The target is a chromo domain-containing protein from Planctomycetaceae: MENELAMPAKRKKLASGAKVRLKAGSTIPEVPPVNADQWTGVVIEAKGRGDALQYIVEWDEETEQRMPADFIKACEETGLFYKMACLPHQDVEACE

The starting binder is a nanobody, numbered sequentially along its chain: EVQLVESGGGLVQPGGSLRLSCAASGFTFSSGYMAWFRQAPGKEREFVAESSRTGRLNYGASVVGRFTMSRDDSKNTVYLQMNSLRAEDTAVYYCAAIVFDWGGTATNYWGQGTLVTVSS

The predicted pose of the binder on its target:
């Protein structure tokens, strides 16, 4: 495989306030398994650079309303905060 | 070190108003999820209000319509405006912050509380 010589163009770092969507197939770390396809939110903060770049994302109200009740209950019972997530930059994309 | 310091509690008559403040330090305030809780003597801690970083506000059923939460990022401070106070609002009020680390783990931080007494 010779793909390393054709590195993608440098991605623009998303700013606070940018609207984002979770890419299909991505998982949310540190919470119980959940189908998070099409979860959308807003970038609150970016940390790191390059391949280590992560975004703290707050899910929007529409997404929160779509969360399964048993997922929310499981998070509350184990002390896991479900309204925000820290996501690798590769797992989100700008939307709207 | 994360610190949350509440102030503004006191004695007030039924129907009166108070404004609580919570000064925050030791974390990036603009990325903090902030909330107010209260605990009356002999009761479990009760959710009062929360303010997300994007400006979403939610209130406990017992205070909705009477309490208003706000935040001032330039002062690293959140406020709770309490109007139409009732005897059942008597409690120690706590400020809370939920702060994310690099691994996506959220940590809850609490202030020491400020006492609000609603009595004739």
């Amino acid at each position: 495989m010779e793909n390393e010589l054709a590195m993608p163009a440098k991605r623009k770092k998303l700013a606070s306030g940018a609207k984002v969507r979770l890419k299909a197939g991505s998982t949310i770390p540190e919470v119980p398994p959940v189908n998070a396809d099409q979860w959308t939110g807003v970038v609150i903060e970016a940390k790191g650079r390059g391949d280590a770049l992560q975004y703290i994302v707050e899910w929007d109200e529409e997404t929160e309303q779509r969360m399964p009740a048993d997922f929310i209950k499981a998070c509350e019972e184990t002390g896991l905060f479900y309204k925000m997530a820290c996501l690798p930059h590769q797992d989100v994309e700008a939307c709207e | 070190e994360v610190q949350l310091v509440e102030s503004g509690g006191g004695l007030v008559q039924p129907g009166g108003s108070l404004r609580l403040s919570c000064a925050a330090s030791g974390f990036t305030f603009s990325s903090g999820y902030m909330a107010w809780f209260r605990q009356a003597p002999g009761k479990e801690r009760e959710f009062v209000a929360e303010s997300s970083r994007t400006g979403r506000l939610n209130y406990g059923a017992s205070v909705v319509g009477r309490f208003t939460m706000s935040r001032d990022d330039s002062k690293n401070t959140v406020y709770l405006q309490m109007n139409s106070l009732r005897a059942e609002d008597t409690a120690v009020y706590y400020c809370a912050a939920i702060v994310f680390d690099w691994g996506g783990t959220a940590t809850n931080y609490w202030g020491q509380g400020t006492l609000v007494t609603v009595s004739s």

Every structure and outcome we discuss is a computer prediction rather than a measurement.

## Round 1: Y33V+S52N+T54D+N58Q

We begin with Y33V+S52N+T54D+N58Q. The binder's Tyr33, in CDR1, rests against target Phe81, Lys83 and Met84. In CDR2, Ser52 and Thr54 hydrogen-bond to target Glu58, Thr54 also touches target Val42, and Asn58 grazes target Lys83.

Should these substitutions be made, recognition of the target is predicted to deteriorate sharply, with no reliable docking. Placing an aspartate beside a glutamate may contribute, but we cannot divide the blame. The starting design remains the incumbent.

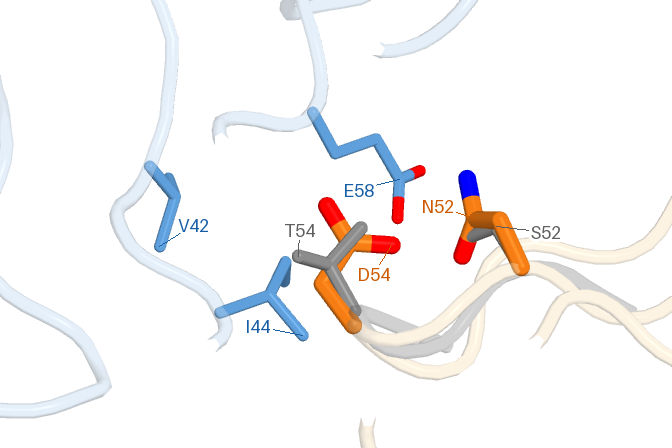
T54D and S52N, overlaid on the earlier pose near target Val42, Ile44 and Glu58, with old side chains gray, new ones orange and target residues blue. Dashes in these pictures mark polar contacts in a single prediction; some don't hold up in repeat predictions, and the text doesn't count them.

## Round 2: R53F+T54K+I98L+D101L

Next comes R53F+T54K+I98L+D101L. The binder's Arg53 lies against target Ile44 and, like Thr54, makes a backbone hydrogen bond with target Glu58. In CDR3, Ile98 touches target Phe81, while Asp101 has no lasting partner.

When this set is modeled, the complex is greatly destabilized. No dependable pose emerges. Losing the Thr54 hydroxyl could matter, though it is not tested alone.

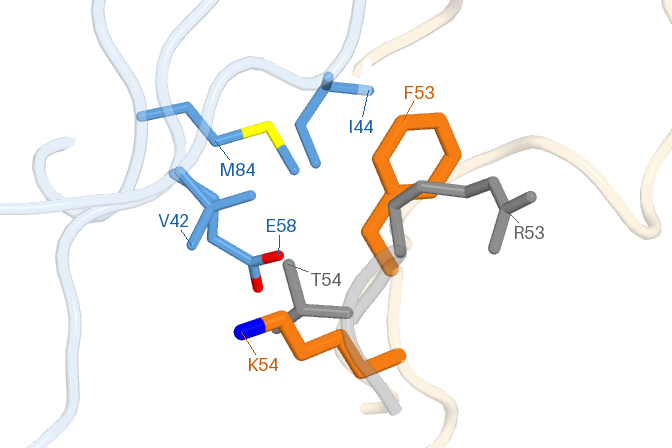
R53F and T54K near target Val42, Ile44, Glu58 and Met84.

## Round 3: S52D+R56L+F100Y+G104P

Now take S52D+R56L+F100Y+G104P. The binder's Ser52 bonds to target Glu58, and Arg56 forms salt bridges with target Glu58 and Glu64. Binder Phe100 sits on target Ile56, Phe81, Met84 and Ala85, while Gly104 brushes target Glu30 and Cys86.

The predicted effect is strongly unfavorable for binding, and the nanobody's placement becomes uncertain. Adding a negative charge and removing a positive one plausibly clashes with this acidic patch.

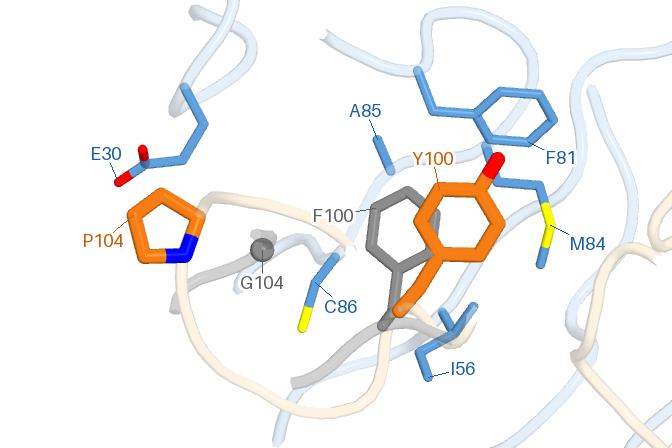
F100Y and G104P, overlaid on the earlier pose near target Glu30, Ile56, Phe81, Met84 and Cys86.

## Round 4: S52T

S52T adds a methyl group to the CDR2 serine that hydrogen-bonds to target Glu58.

With this substitution, we expect recognition to deteriorate. There is no trustworthy pose to inspect. Threonine keeps the hydroxyl, so its branch next to the backbone may make that group harder to aim.

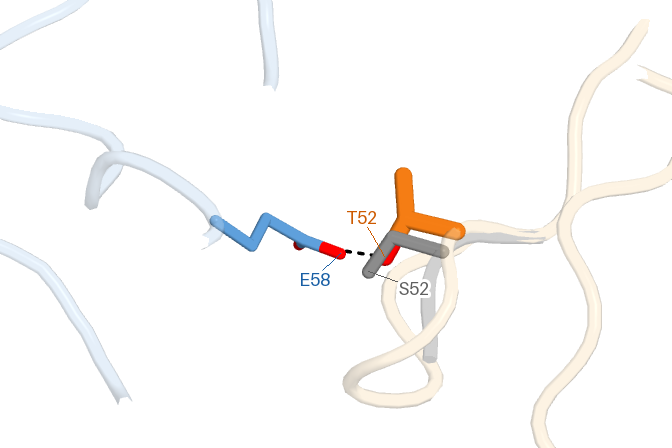
S52T beside target Glu58.

## Round 5: S31G+D101G+G104L+T107L

Consider S31G+D101G+G104L+T107L. The binder's Ser31 only skims target Glu45, and Gly104 skims target Glu30 and Cys86. Binder Asp101 and Thr107 make no persistent contact.

In the model, the complex is severely destabilized and has no well-defined arrangement. Such faint starting contacts do not explain this; a change in loop shape is one possibility.

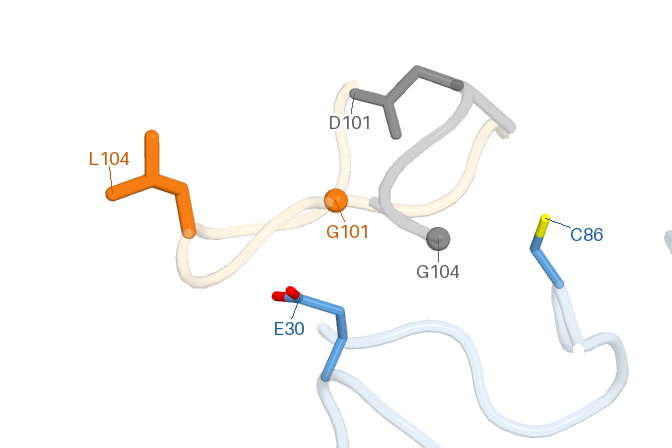
G104L and D101G, overlaid on the earlier pose near target Glu30 and Cys86.

## Round 6: R56Y

R56Y puts an aromatic ring in CDR2. The binder's arginine pairs with target Glu58 and Glu64, hydrogen-bonds to the backbone of target Trp59 and leans on target Glu61.

The computed effect is unfavorable for binding, and docking becomes unreliable. Tyrosine can donate a hydrogen bond, but it probably cannot replace arginine's charged, multidirectional grip.

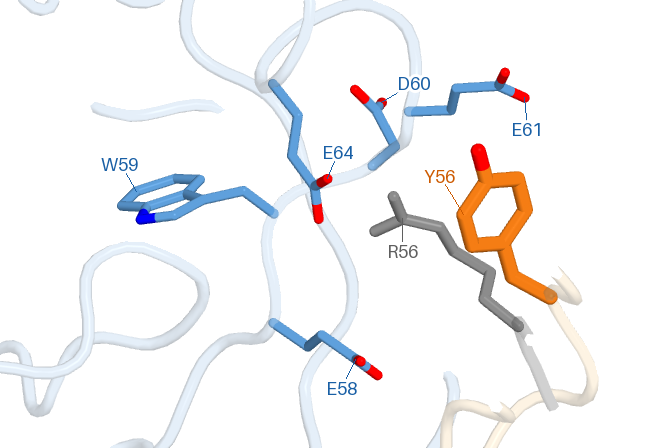
R56Y among target Glu58, Trp59, Asp60, Glu61 and Glu64.

## Round 7: R56K

R56K keeps the positive charge at that same binder position, facing target Glu58, Trp59, Glu61 and Glu64.

Should we make it, predicted recognition deteriorates greatly, again without a credible pose. So charge alone seems insufficient. Arginine's flat guanidinium group can engage several acceptors at once, in a geometry that neither lysine nor tyrosine reproduces.

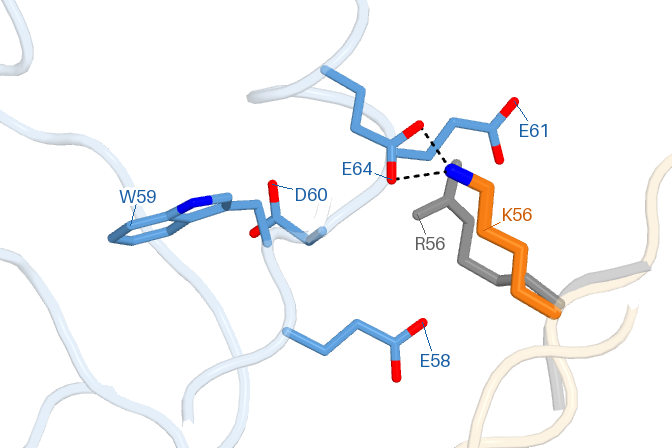
R56K among target Glu58, Trp59, Asp60, Glu61 and Glu64.

## Round 8: F100P

F100P replaces the CDR3 ring that covers target Ile56, Phe81, Met84 and Ala85.

When proline is modeled here, the complex is destabilized and its geometry is left unresolved. Proline offers less nonpolar surface and constrains the backbone, and either could be responsible.

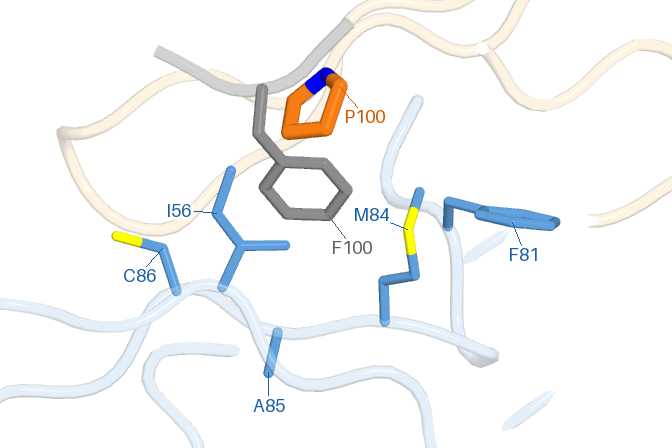
F100P near target Ile56, Phe81, Met84, Ala85 and Cys86.

## Round 9: R53N

R53N shortens a CDR2 residue that touches target Ile44 and hydrogen-bonds through the backbone to target Glu58.

The predicted effect is favorable for binding. Asn53 keeps both interactions and also reaches target Met84, although binder Tyr33 loses that methionine. A compact, neutral side chain may suit this partly nonpolar spot better than a long, charged one. This variant becomes the incumbent.

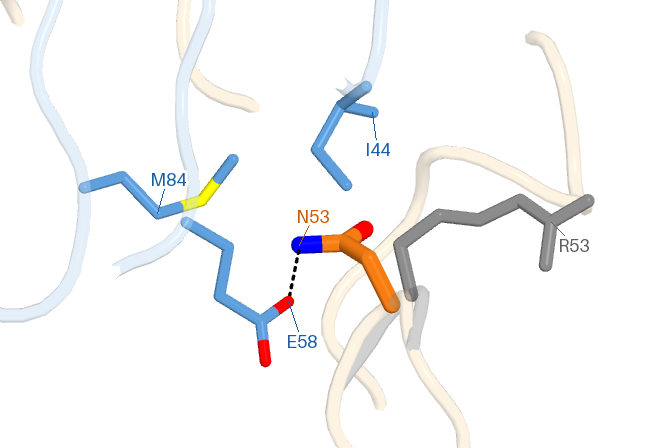
R53N near target Ile44, Glu58 and Met84.

## Round 10: Y33V

Now we try Y33V alone. In the incumbent, this CDR1 tyrosine lies against target Phe81 and Lys83 and hydrogen-bonds to the lysine.

With valine, recognition is expected to deteriorate drastically, and no convincing pose remains. Valine probably lacks the reach, and it has no hydroxyl to offer. This substitution could have been enough to spoil round 1.

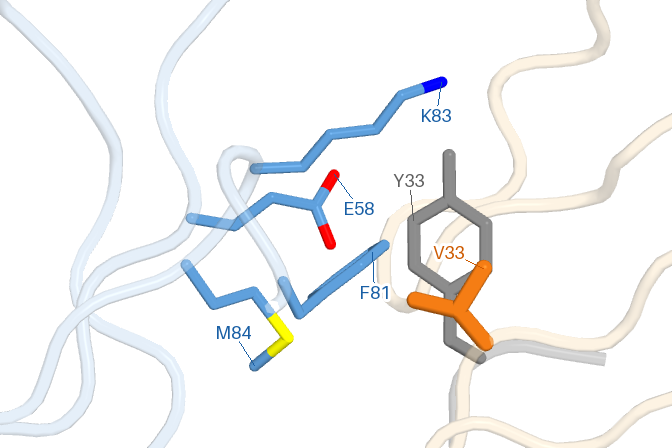
Y33V near target Glu58, Phe81, Lys83 and Met84.

## Round 11: G104R

G104R adds a long, positive side chain where the binder's CDR3 makes only glancing contact with target Glu30 and Cys86.

The modeled complex is essentially unaffected. Arg104 gains a salt bridge with target Glu30 and contacts target Pro29, but binder Tyr33 loses its packing against target Lys83, and binder Phe100 leaves target Phe81. Gains and losses may cancel, and the incumbent stands.

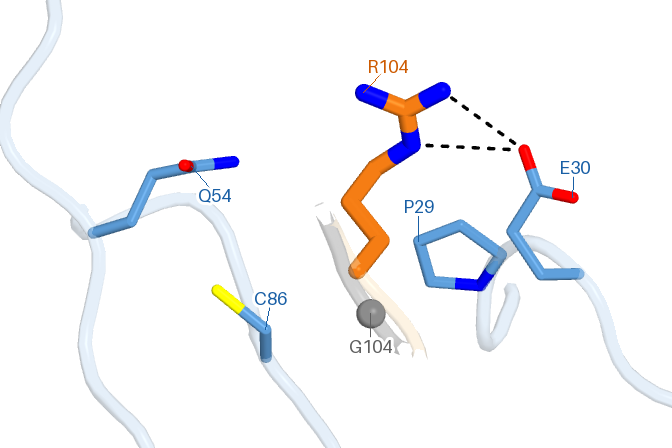
G104R near target Pro29, Glu30, Gln54 and Cys86.

## Round 12: F100W

F100W enlarges the binder ring that currently touches target Ile56, Phe81, Met84, Ala85 and Cys86.

The computed effect is roughly neutral for binding. Trp100 keeps those partners except Phe81. Elsewhere, binder Tyr33 regains target Met84, while binder Trp102 loses target Tyr55 and binder Ala106 loses target Phe81. Extra bulk apparently just rearranges the contacts, so we keep phenylalanine.

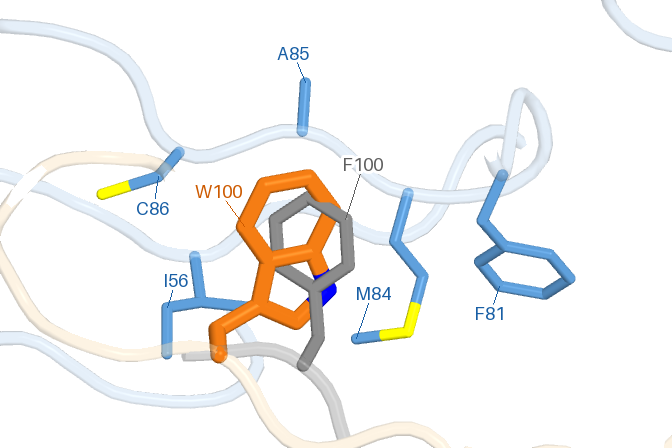
F100W near target Ile56, Phe81, Met84, Ala85 and Cys86.

## Round 13: G104T

G104T returns us to the binder glycine at the edge of target Glu30 and Cys86.

Should threonine go here, recognition is predicted to improve. Thr104 nestles against target Pro29 and Cys86 and hydrogen-bonds to target Glu30. Binder Phe100 gains a backbone bond with target Lys47 while losing target Phe81, and binder Trp102 gives up target Glu45 and Ala46. A short side chain with both methyl and hydroxyl groups seems to fit this mixed surface better than arginine does. We have a new incumbent.

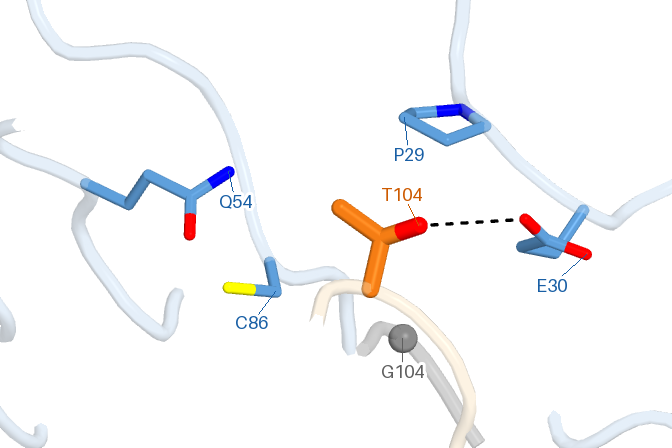
G104T near target Pro29, Glu30, Gln54 and Cys86.

## Round 14: F100A

F100A removes the ring from a binder residue that contacts target Ile56, Met84, Ala85 and Cys86 and has a backbone bond with target Lys47.

When alanine is modeled, the complex is destabilized. Ala100 retains only Ile56 and Met84. Binder Asn53 gains a hydrogen bond to target Glu58, but binder Ser31, Tyr33 and Thr104 each shed contact. The lost nonpolar coverage likely goes uncompensated, and the incumbent stays.

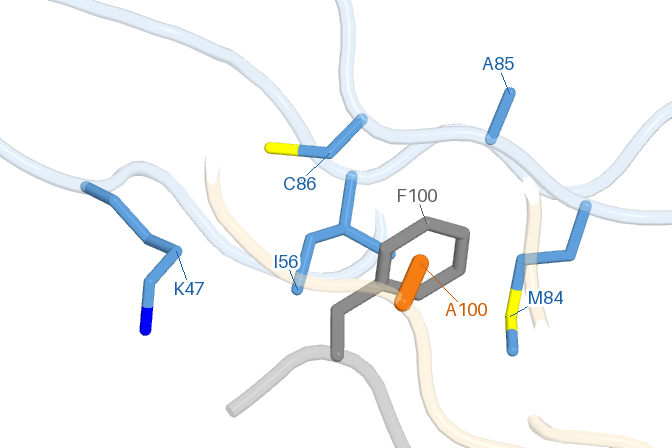
F100A near target Lys47, Ile56, Met84, Ala85 and Cys86.

## Round 15: F29S+F100A+A106G+N108Y

In F29S+F100A+A106G+N108Y, that alanine has company. Binder Phe100 starts with the contacts we just saw, and Phe29, in CDR1, has no regular partner. In CDR3, Ala106 grazes target Phe81, and Asn108 grazes target Gly79.

The predicted effect is strongly favorable for binding. Binder Tyr108 now lies against target Phe81, while Ala100 holds target Ile56 and Met84, and Ser29 and Gly106 touch the target only lightly. Binder Ile98 gains target Met84, and Tyr33 and Asn53 add contact with target Glu58, although Thr104 loses its bond to target Glu30.

Since F100A alone fares worse, its companions must matter. Perhaps CDR3 resettles around the new aromatic contact, but no single substitution can take the credit. The whole set enters the incumbent.

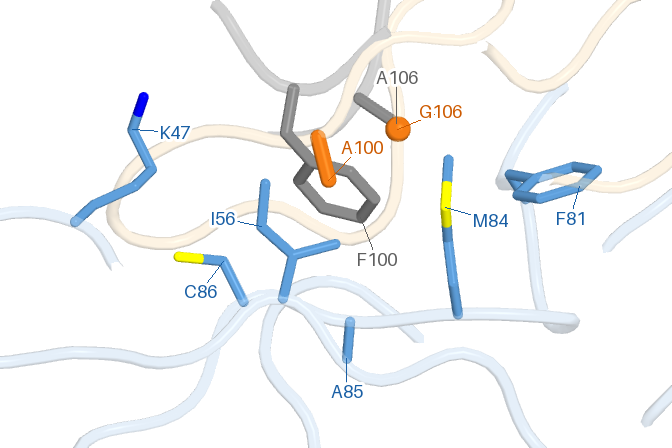
F100A and A106G near target Lys47, Ile56, Phe81, Met84, Ala85 and Cys86.

## Round 16: S52R

S52R exchanges the binder hydroxyl that bonds to target Glu58 for a long, positive side chain.

Should it be made, we expect recognition to continue about unaltered. Arg52 lies along target Glu58 and forms a salt bridge with target Glu64, but it also approaches the like-charged target Lys83. Binder Thr54 loses its backbone bond to Glu58, while CDR1 picks up hydrogen bonds. Unlike threonine earlier, arginine may reach far enough to repay what it disturbs. Serine stays.

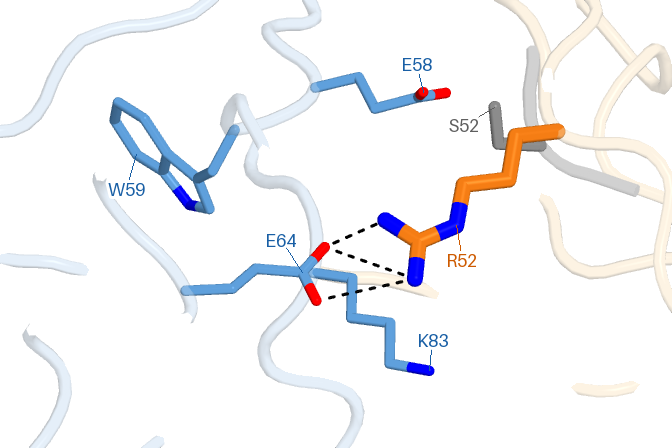
S52R near target Glu58, Trp59, Glu64 and Lys83.

## Round 17: I98L

I98L moves the branch point of a CDR3 side chain that touches target Phe81 and Met84.

The modeled complex is destabilized. Leu98 keeps only Phe81. Binder Ala100 loses target Ile56, and binder Thr105 trades target Pro29 and its hydrogen bond to Glu30 for Val31. New CDR1 hydrogen bonds do not make up the difference, suggesting that isoleucine's shape helps seat CDR3.

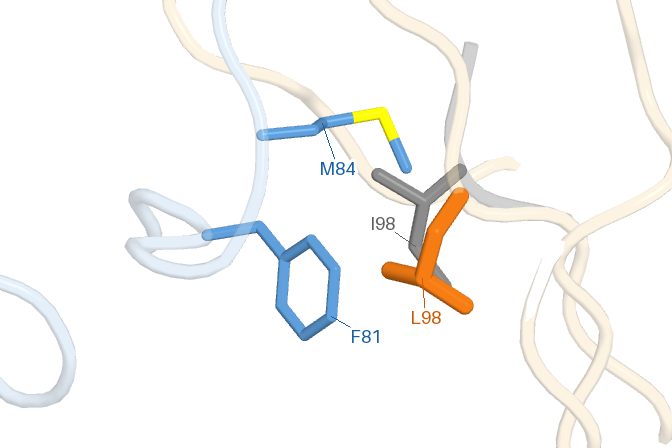
I98L near target Phe81 and Met84.

## Round 18: N53K

N53K restores a positive charge in CDR2, where binder Asn53 touches target Ile44 and bonds to target Glu58 through both backbone and side chain.

The computed effect is unfavorable for binding. Lys53 keeps Ile44 and the backbone bond but forms no salt bridge to replace the side-chain bond, and binder Tyr33 loses target Met84. CDR1 again gains hydrogen bonds, to no net benefit. As with arginine, a long cation seems less suitable here than asparagine.

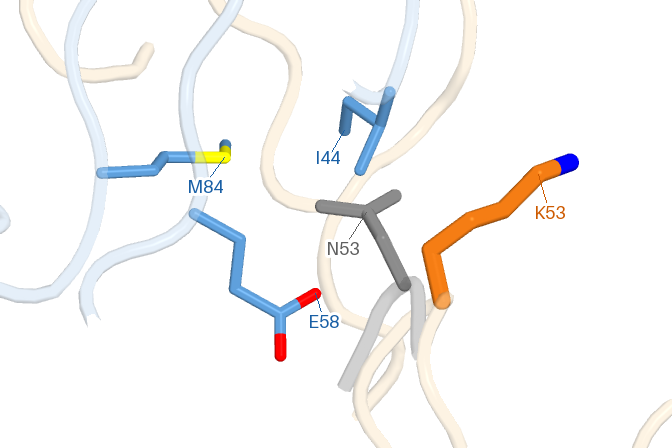
N53K near target Ile44, Glu58 and Met84.

## What the predictions favor

The best design overall comes from round 15 and carries F29S+R53N+F100A+G104T+A106G+N108Y. Its predicted binding is far better than the starting nanobody's, and its interface is modeled with confidence.

Here is its sequence: EVQLVESGGGLVQPGGSLRLSCAASGFTSSSGYMAWFRQAPGKEREFVAESSNTGRLNYGASVVGRFTMSRDDSKNTVYLQMNSLRAEDTAVYYCAAIVADWGTTGTYYWGQGTLVTVSS

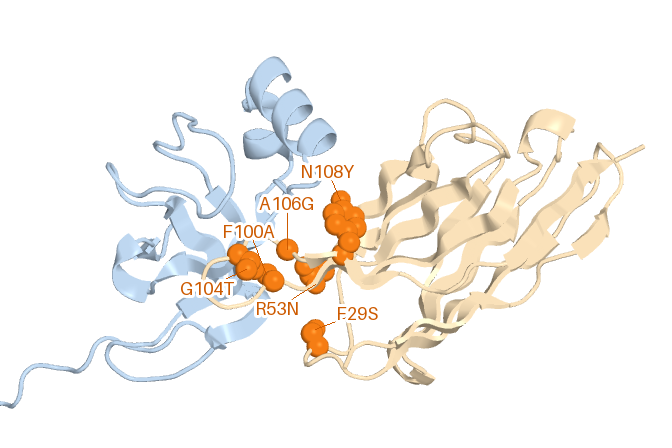
The whole final complex, with the target pale blue, the binder pale orange and side chains that differ from the start as orange spheres.

So what does this target want? At its acidic patch, the predictions favor short polar residues around target Glu58, namely binder Ser52, Asn53 and Thr54, with binder Arg56 reaching target Glu64. Over target Phe81 and Met84, they favor an aromatic Tyr33 and a branched Ile98. Binder Tyr108 also meets Phe81, and Glu50 pairs with target Lys83, though neither is tested alone.

Near target Pro29, Glu30 and Cys86, a small threonine is favored at binder position 104, beside Thr105. Binder Asp101 and Trp102 complete the modeled interface around target Lys47. Position 100 depends on context: a ring is preferred to proline or alanine as single substitutions, yet alanine serves alongside its round 15 companions.

The predictions argue against shrinking the binder's Tyr33, replacing Arg56 or putting a long cation at 53. They also warn against trusting conservative swaps, since S52T, R56K and I98L all weaken predicted binding. And a new salt bridge, as at binder positions 52 and 104, need not bring a predicted gain when neighboring contacts are lost.